# Mutating a minibinder against a HEPN domain protein

The target was a SAV-6107-like HEPN domain-containing protein from Burkholderiales.

Target sequence: MLRSFQRLASEPDAPVKQQATNAKDAVAWLQSAQVKLTDARQTAVSSGTRMDAAWDAVLMACLAVAAAQGWRITSDKGHHAAALEGAAQAVSLSVMAFDELDTLRDWRNRKYRAGFQVDSDELAEALELVESFLKTVANWFAEHHAKLLTRGLQP

Starting binder sequence: FLKSALKVLLEELKDGEFDNPEEIYSTFSFLISLYIGIYIGSSSKNPEKRQKEKDEFKKRYYPFFLKIKEAAENGGSKEDLEKLIKEFLKDL

Computed backbone of the complex, before any changes:
Amino acid sequence: MLRSFQRLASEPDAPVKQQATNAKDAVAWLQSAQVKLTDARQTAVSSGTRMDAAWDAVLMACLAVAAAQGWRITSDKGHHAAALEGAAQAVSLSVMAFDELDTLRDWRNRKYRAGFQVDSDELAEALELVESFLKTVANWFAEHHAKLLTRGLQP
Amino acid sequence: FLKSALKVLLEELKDGEFDNPEEIYSTFSFLISLYIGIYIGSSSKNPEKRQKEKDEFKKRYYPFFLKIKEAAENGGSKEDLEKLIKEFLKDL
């Protein structure tokens, strides 16, 4: 069962801190996530760089969800995993969809081993997961936080 | 996504939530960029087809984007932008 940001923040030394709901941060993270998805689609760069961008898009979308719910993710240990779990719970992802995205999170450790290469099918699957997740997050904003989308660029 | 987000934008325009036309255009432009970046062509596994769909969307709606941008940059009123965004929404 996926834990909420509230539940994650209750853990000792949690990388999740309460803050006021922040429309500017939410919009900025969504913009960054969209840019990273565009980068992940660039065939002129290495597949490893594209996979890095794919994960960044997921992470930044999670940070947008956190900002919308009044949370910020610190740089403390486990912060990527906490961001993903809390955001997945917030947007009602299935455990299966969460596990697939978490596999992408773990991919980074594998890339530092000698002989590691990104399979083209693996990259294509990652891009499908990332596109589906970003649509889920964008739909969640339009459904539950449309005013953050329309007000987040205001001074 | 896009239609519902633009309807909320128009409701907030009516409610007086924006101070000036540049804020309205910035928000409109952001919603368009999210839609193009995340939704257009997302069901296609062919990169060339995805890009073609994005280019076709931009080309089809460029006249609307230009009018809205020019109104925002050239002292158009909030009512001018509201009218133009409504015209875009109708054609969408």

All structures and effects on binding described here came from computational prediction, not laboratory measurement.

Candidate 1. The binder loop mutation p.Lys45Glu appeared inconsequential for predicted binding, so the starting design remained the reference, the best design so far. Lys45 had formed a salt bridge with target Glu128, whereas glutamate found no lasting partner. That bridge probably contributed little.

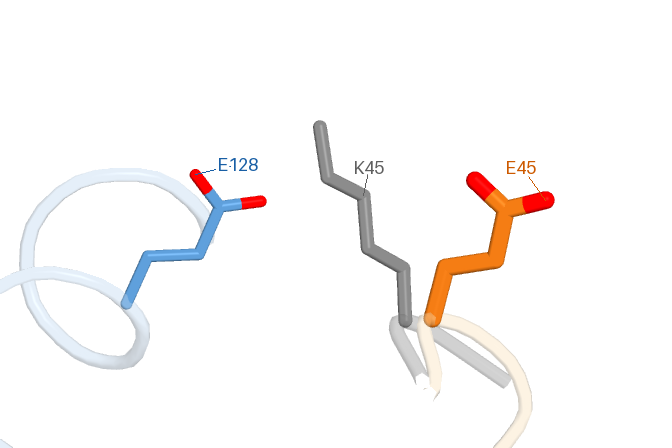
p.Lys45Glu beside target Glu128, with the old side chain gray, the new one orange and the target blue. Here and below, any dashes link polar atoms that lie close in one sampled model; some don't hold up in repeat predictions, and the text doesn't count them.

Candidate 2. For p.Val8Tyr/p.Tyr39Glu/p.Arg50Gln, the prediction was a large setback. In binder helix 2, Tyr39 had rested against target Lys135, Ala138 and Asn139 and supplied hydrogen bonds; glutamate offered only a salt bridge to Lys135. In helix 1, Tyr8 met target Ala142 and Glu143 instead of Ala146, while Gln50 in helix 3 grazed target Arg41. The binder also shifted on the target. Lost aromatic packing was a plausible cause, though no mutation was tested separately.

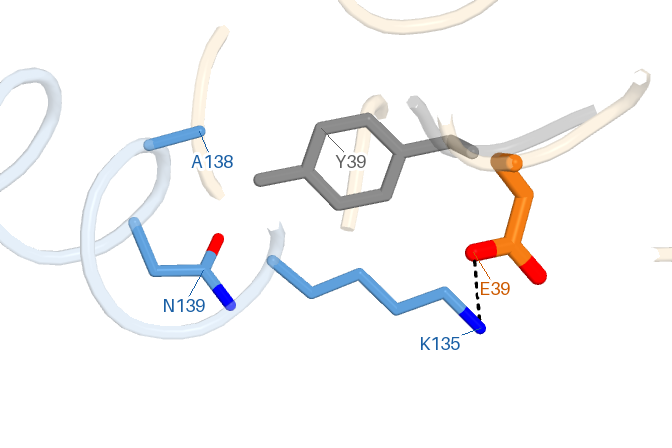
p.Tyr39Glu with target Lys135, Ala138 and Asn139.

Candidate 3. With p.Ile38Phe/p.Lys45Asn on the binder, predicted affinity matched the reference, which was retained. The ring at position 38 in helix 2 kept contact with target Leu134, left Lys135 and reached Ala33, Gln34, Leu37 and Ala138. Binder Asn45 replaced the salt bridge to target Glu128 with a hydrogen bond. Broader packing brought no evident advantage in this pairing.

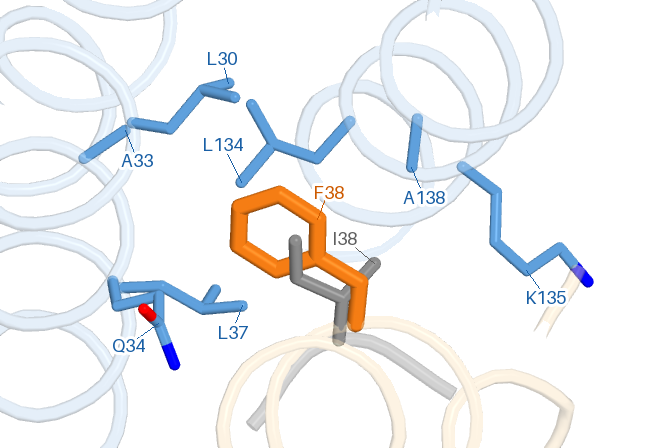
p.Ile38Phe among target residues including Gln34, Leu37, Leu134 and Ala138.

Candidate 4. Introduced into the reference, p.Phe18Leu/p.Glu23Asp/p.Leu31Arg produced a large loss in predicted binding. In binder helix 2, Leu31 had lain against target Leu149; arginine instead hydrogen-bonded to Thr150 and the Ala146 backbone. Binder loop residue 18 moved from target Gln154 to Thr150, and the shortened side chain at 23 hardly reached target Pro155. Putting a charge into a hydrophobic contact may have cost more than the hydrogen bonds repaid, but the mutations' effects could not be separated.

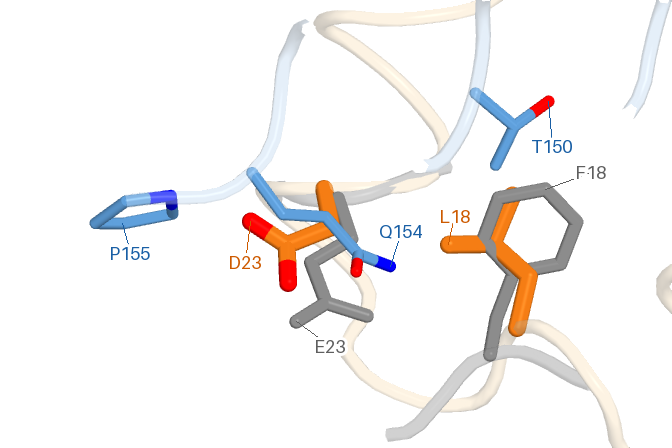
p.Phe18Leu/p.Glu23Asp with target Thr150, Gln154 and Pro155, the old binder overlaid on the new pose.

Candidate 5. There was reason to expect weaker binding from p.Glu12Arg/p.Glu17Asn/p.Leu31Phe. Binder Glu12 in helix 1 and Glu17 in the following loop had both formed salt bridges with target Arg151, and neither replacement held a stable contact. Binder Phe31 still met target Leu149 and added Ala146. Removing acids beside a positive residue seemed the likelier problem, although the bulkier ring could have contributed.

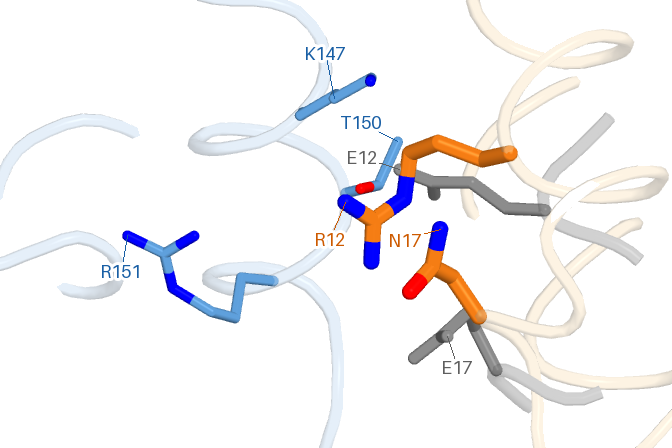
p.Glu12Arg/p.Glu17Asn with target Lys147, Thr150 and Arg151.

Candidate 6. The mutation p.Tyr39Phe appeared beneficial to predicted binding and entered the reference. This helix 2 ring still sat against target Lys135, Ala138 and Asn139, but removing its hydroxyl ended the hydrogen bonds to Lys135 and Asn139. A hydroxyl must shed water to enter an interface, and those bonds perhaps failed to cover the cost.

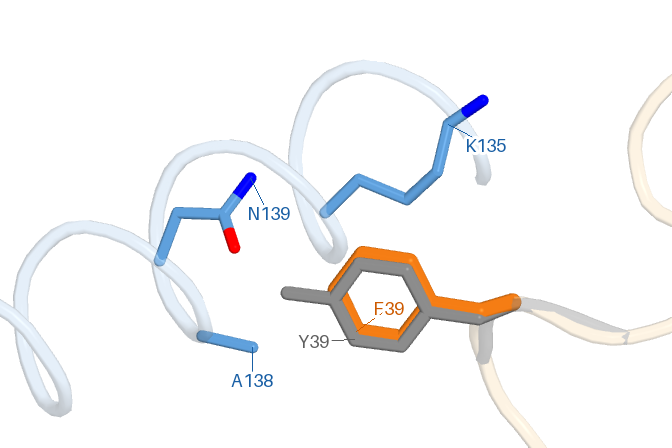
p.Tyr39Phe with target Lys135, Ala138 and Asn139.

Candidate 7. The computed verdict on p.Phe30Tyr/p.Lys45Glu/p.Arg50Pro was a setback. In binder helix 2, Tyr30 kept target Val27, Gln31 and Leu153 but lost Leu149. Binder Glu45 gave up the bridge to target Glu128. In the current reference, Arg50 touched target Arg41 and paired with Glu131; proline did neither, and may also have strained helix 3 because its backbone cannot donate a hydrogen bond. Having been neutral earlier, p.Lys45Glu was a less likely culprit.

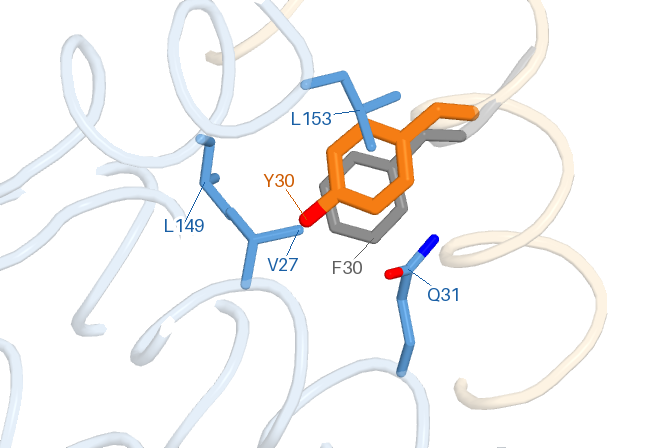
p.Phe30Tyr with target Val27, Gln31, Leu149 and Leu153.

Candidate 8. Variant p.Glu17Thr matched the reference in predicted affinity and was not kept. This binder loop position lost its salt bridge to target Arg151 and its backbone hydrogen bond to Gln154, while threonine leaned against Arg151. The acid at 17 thus seemed dispensable when removed alone.

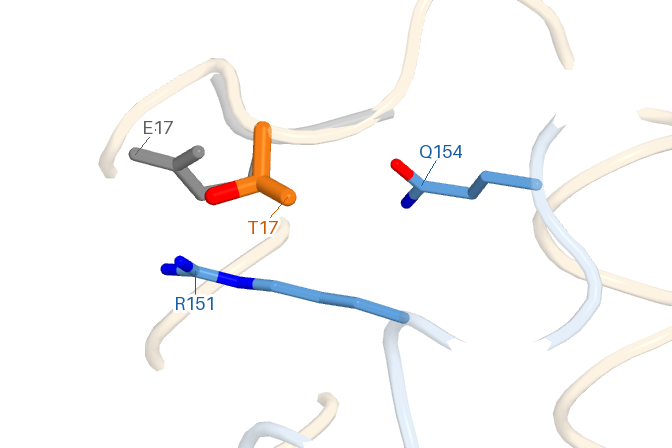
p.Glu17Thr with target Arg151 and Gln154.

Candidate 9. Added to the reference, p.Thr27Ser/p.Phe30Tyr produced no net change in modelled binding and was set aside. In binder helix 2, Ser27 preserved threonine's packing and hydrogen bond with target Thr150. Binder Tyr30 again lost target Leu149, this time gaining a hydrogen bond to the Val27 backbone. Its tolerance here pointed further toward proline as the trouble in candidate 7.

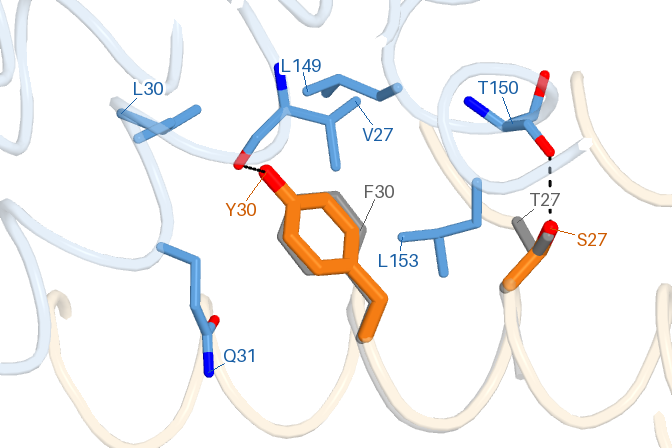
p.Thr27Ser/p.Phe30Tyr with target residues including Val27, Leu149 and Thr150.

Candidate 10. There was reason to expect stronger binding from p.Phe18Gln/p.Glu23Ile, and both mutations were carried forward. In the binder loop, Phe18 had rested on target Gln154, whereas glutamine hydrogen-bonded to the Thr150 backbone. In helix 2, Ile23 kept glutamate's contact with target Pro155 and added Gln154. Isoleucine plausibly suited proline's nonpolar ring better than an acid did, but either mutation could have driven the gain.

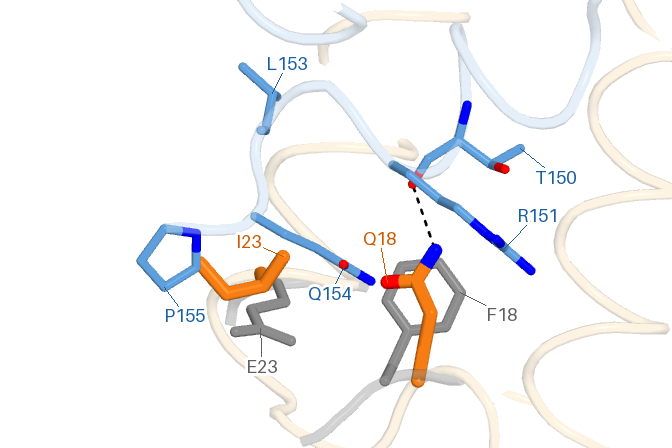
p.Phe18Gln/p.Glu23Ile with target residues including Thr150, Gln154 and Pro155.

Candidate 11. In the prediction, p.Ser43Asp appeared to make no difference to binding, and the reference stood. Serine in this binder loop had no regular partner, while aspartate formed a salt bridge with target Lys135. Water competes for charged groups, which may explain why the new pair earned nothing.

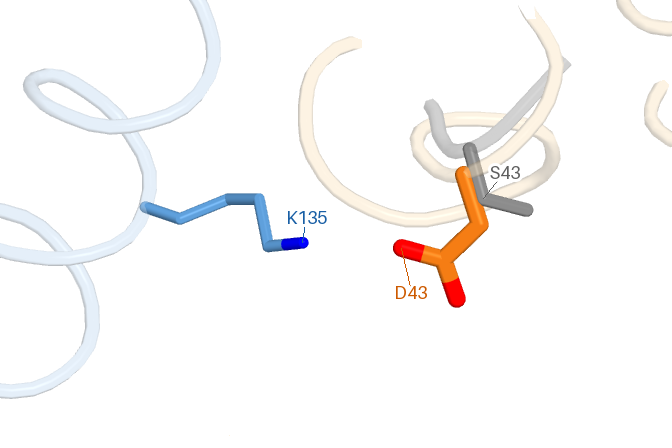
p.Ser43Asp with target Lys135.

Candidate 12. The computed result for p.Ser33Ala was a neutral change, and it was not adopted. Serine and alanine alike only brushed target Gln34 from binder helix 2, suggesting that the hydroxyl did little at the interface. Elsewhere, binder Ser42 switched its hydrogen bond from target Lys135 to Arg41.

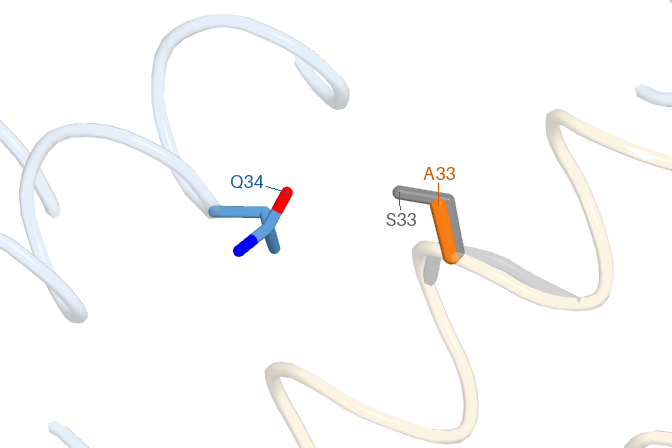
p.Ser33Ala with target Gln34.

Candidate 13. With p.Val8Gln/p.Ser42Thr, predicted affinity stayed level with the reference, so neither mutation was kept. In binder helix 1, the longer Gln8 retained target Ala146 and Thr150 and reached Lys147. Binder loop residue Thr42 preserved the hydrogen bond to target Lys135 and added packing against it and Glu131. Again, extra contact did not translate into a better design.

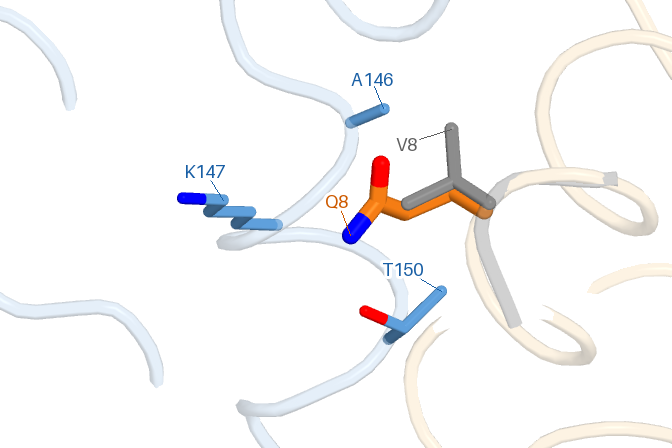
p.Val8Gln with target Ala146, Lys147 and Thr150.

Candidate 14. Introduced into the reference, p.Ser4Lys/p.Phe30Leu/p.Ser43Asp produced a gain in predicted binding, and this candidate became the new reference. In binder helix 1, Ser4 had scarcely met target Ala142; lysine lay along Ala142 and Glu143 and formed a salt bridge with the latter. The smaller Leu30 in helix 2 kept target Gln31 and Leu153 but released Val27 and Leu149. Binder Asp43 again paired with target Lys135. Since that mutation had been neutral alone, the gain probably involved Lys4, Leu30 or the combination.

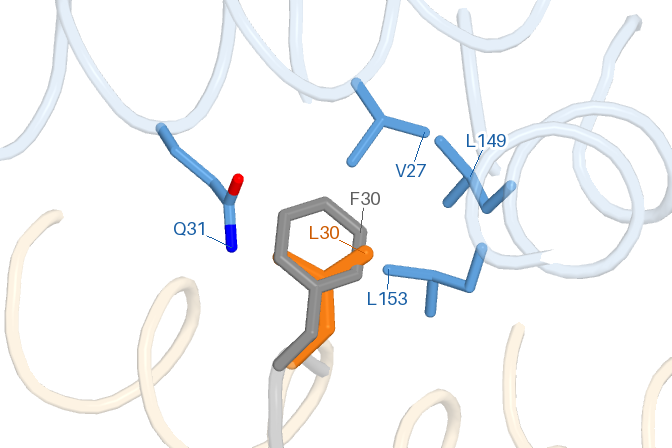
p.Phe30Leu with target Val27, Gln31, Leu149 and Leu153.

Candidate 15. Binding was expected to be neither stronger nor weaker with p.Lys49Glu, leaving the reference unchanged. Neither side chain engaged the target from this site in binder helix 3, which probably explained why even a charge reversal was tolerated.

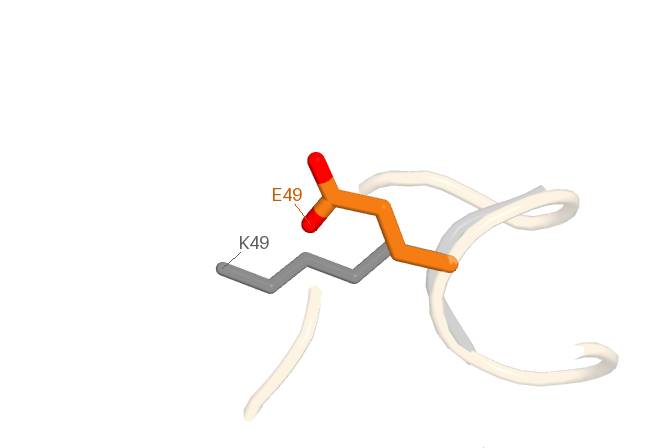
p.Lys49Glu, with no target residue near enough to draw.

Candidate 16. The mutation p.Leu10Ile appeared inconsequential for modelled binding and was dropped. It exchanged similar hydrophobic side chains in binder helix 1, with no sustained target contact before or after.

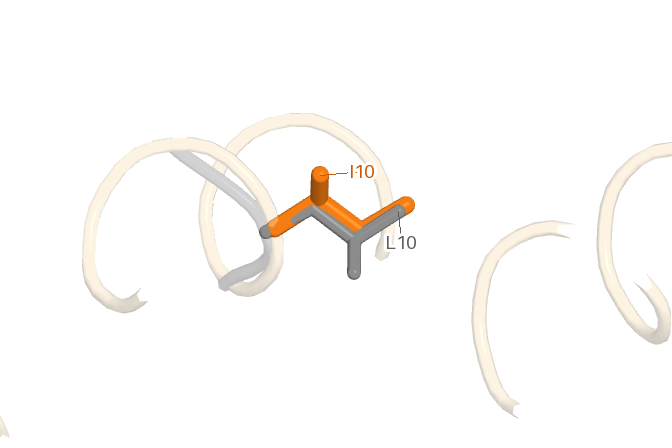
p.Leu10Ile, with no target residue close enough to show.

Candidate 17. The prediction for p.Ser26Ala amounted to a neutral change, so serine stayed. Both small side chains in binder helix 2 merely skimmed target Leu153, presumably leaving little to gain or lose.

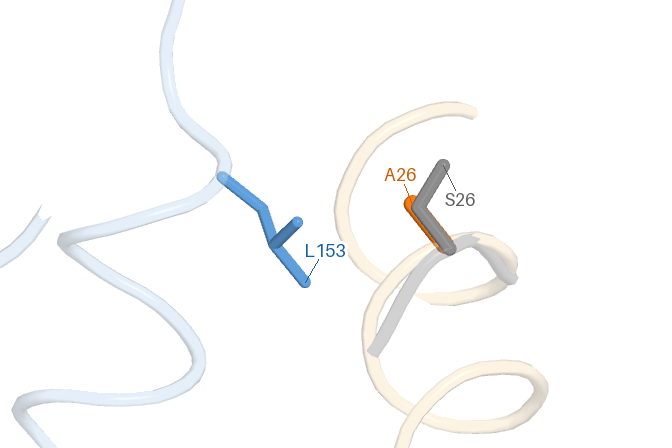
p.Ser26Ala with target Leu153.

Candidate 18. Variant p.Leu81Ile equalled the reference in predicted affinity and did not replace it. This conservative swap lay in binder helix 4, where neither residue made a persistent contact with the target.

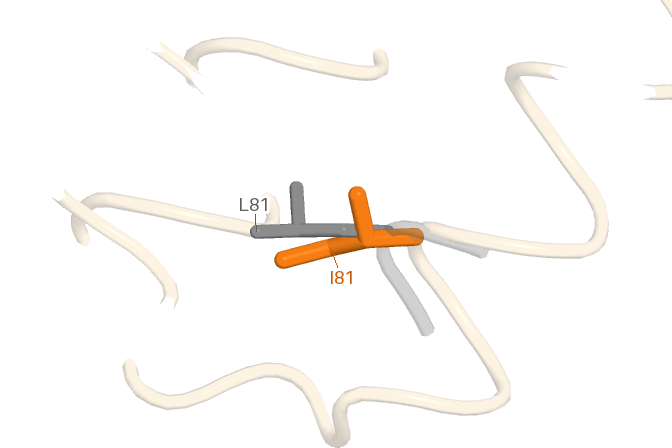
p.Leu81Ile, with no target residue within drawing range.

The best design overall was candidate 14, carrying p.Ser4Lys/p.Phe18Gln/p.Glu23Ile/p.Phe30Leu/p.Tyr39Phe/p.Ser43Asp. Its predicted binding was far better than the starting design's, and its interface was modelled with confidence.

Final binder sequence: FLKKALKVLLEELKDGEQDNPEIIYSTFSLLISLYIGIFIGSDSKNPEKRQKEKDEFKKRYYPFFLKIKEAAENGGSKEDLEKLIKEFLKDL

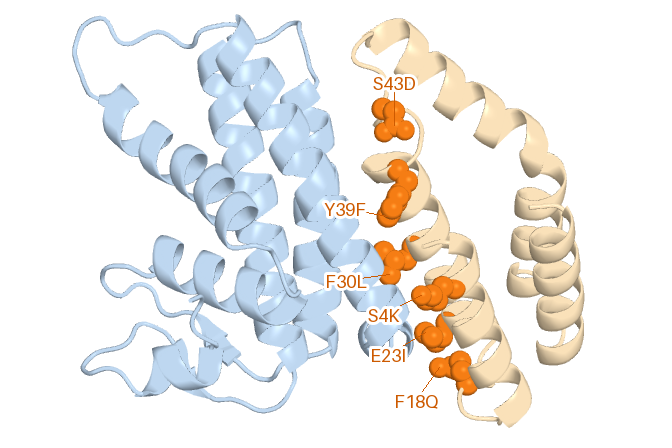
The final complex, with the target pale blue, the binder pale orange and side chains that differ from the start as orange spheres.

The predictions favored a largely nonpolar face on binder helix 2: Ile23 against target Gln154, Leu30 against target Gln31 and Leu153, Leu34 against target Leu30, and Ile38 against target Leu134. The clearest preference was at binder position 39, for an aromatic ring without a hydroxyl over target Lys135, Ala138 and Asn139.

Around that face, the favored design offered complementary charges, with Lys4 facing target Glu143, and Glu12 and Glu17 near target Lys147. Its polar Gln18 and Thr27 met target Thr150. The choices at binder positions 4, 18, 23 and 30 were supported only in combination, while individual salt bridges from 17, 43 and 45 seemed optional.

The predictions argued against combinations that replaced the binder's ring at 39 with an acid, put arginine at 31, removed both acids at 12 and 17, or placed proline at 50 in helix 3.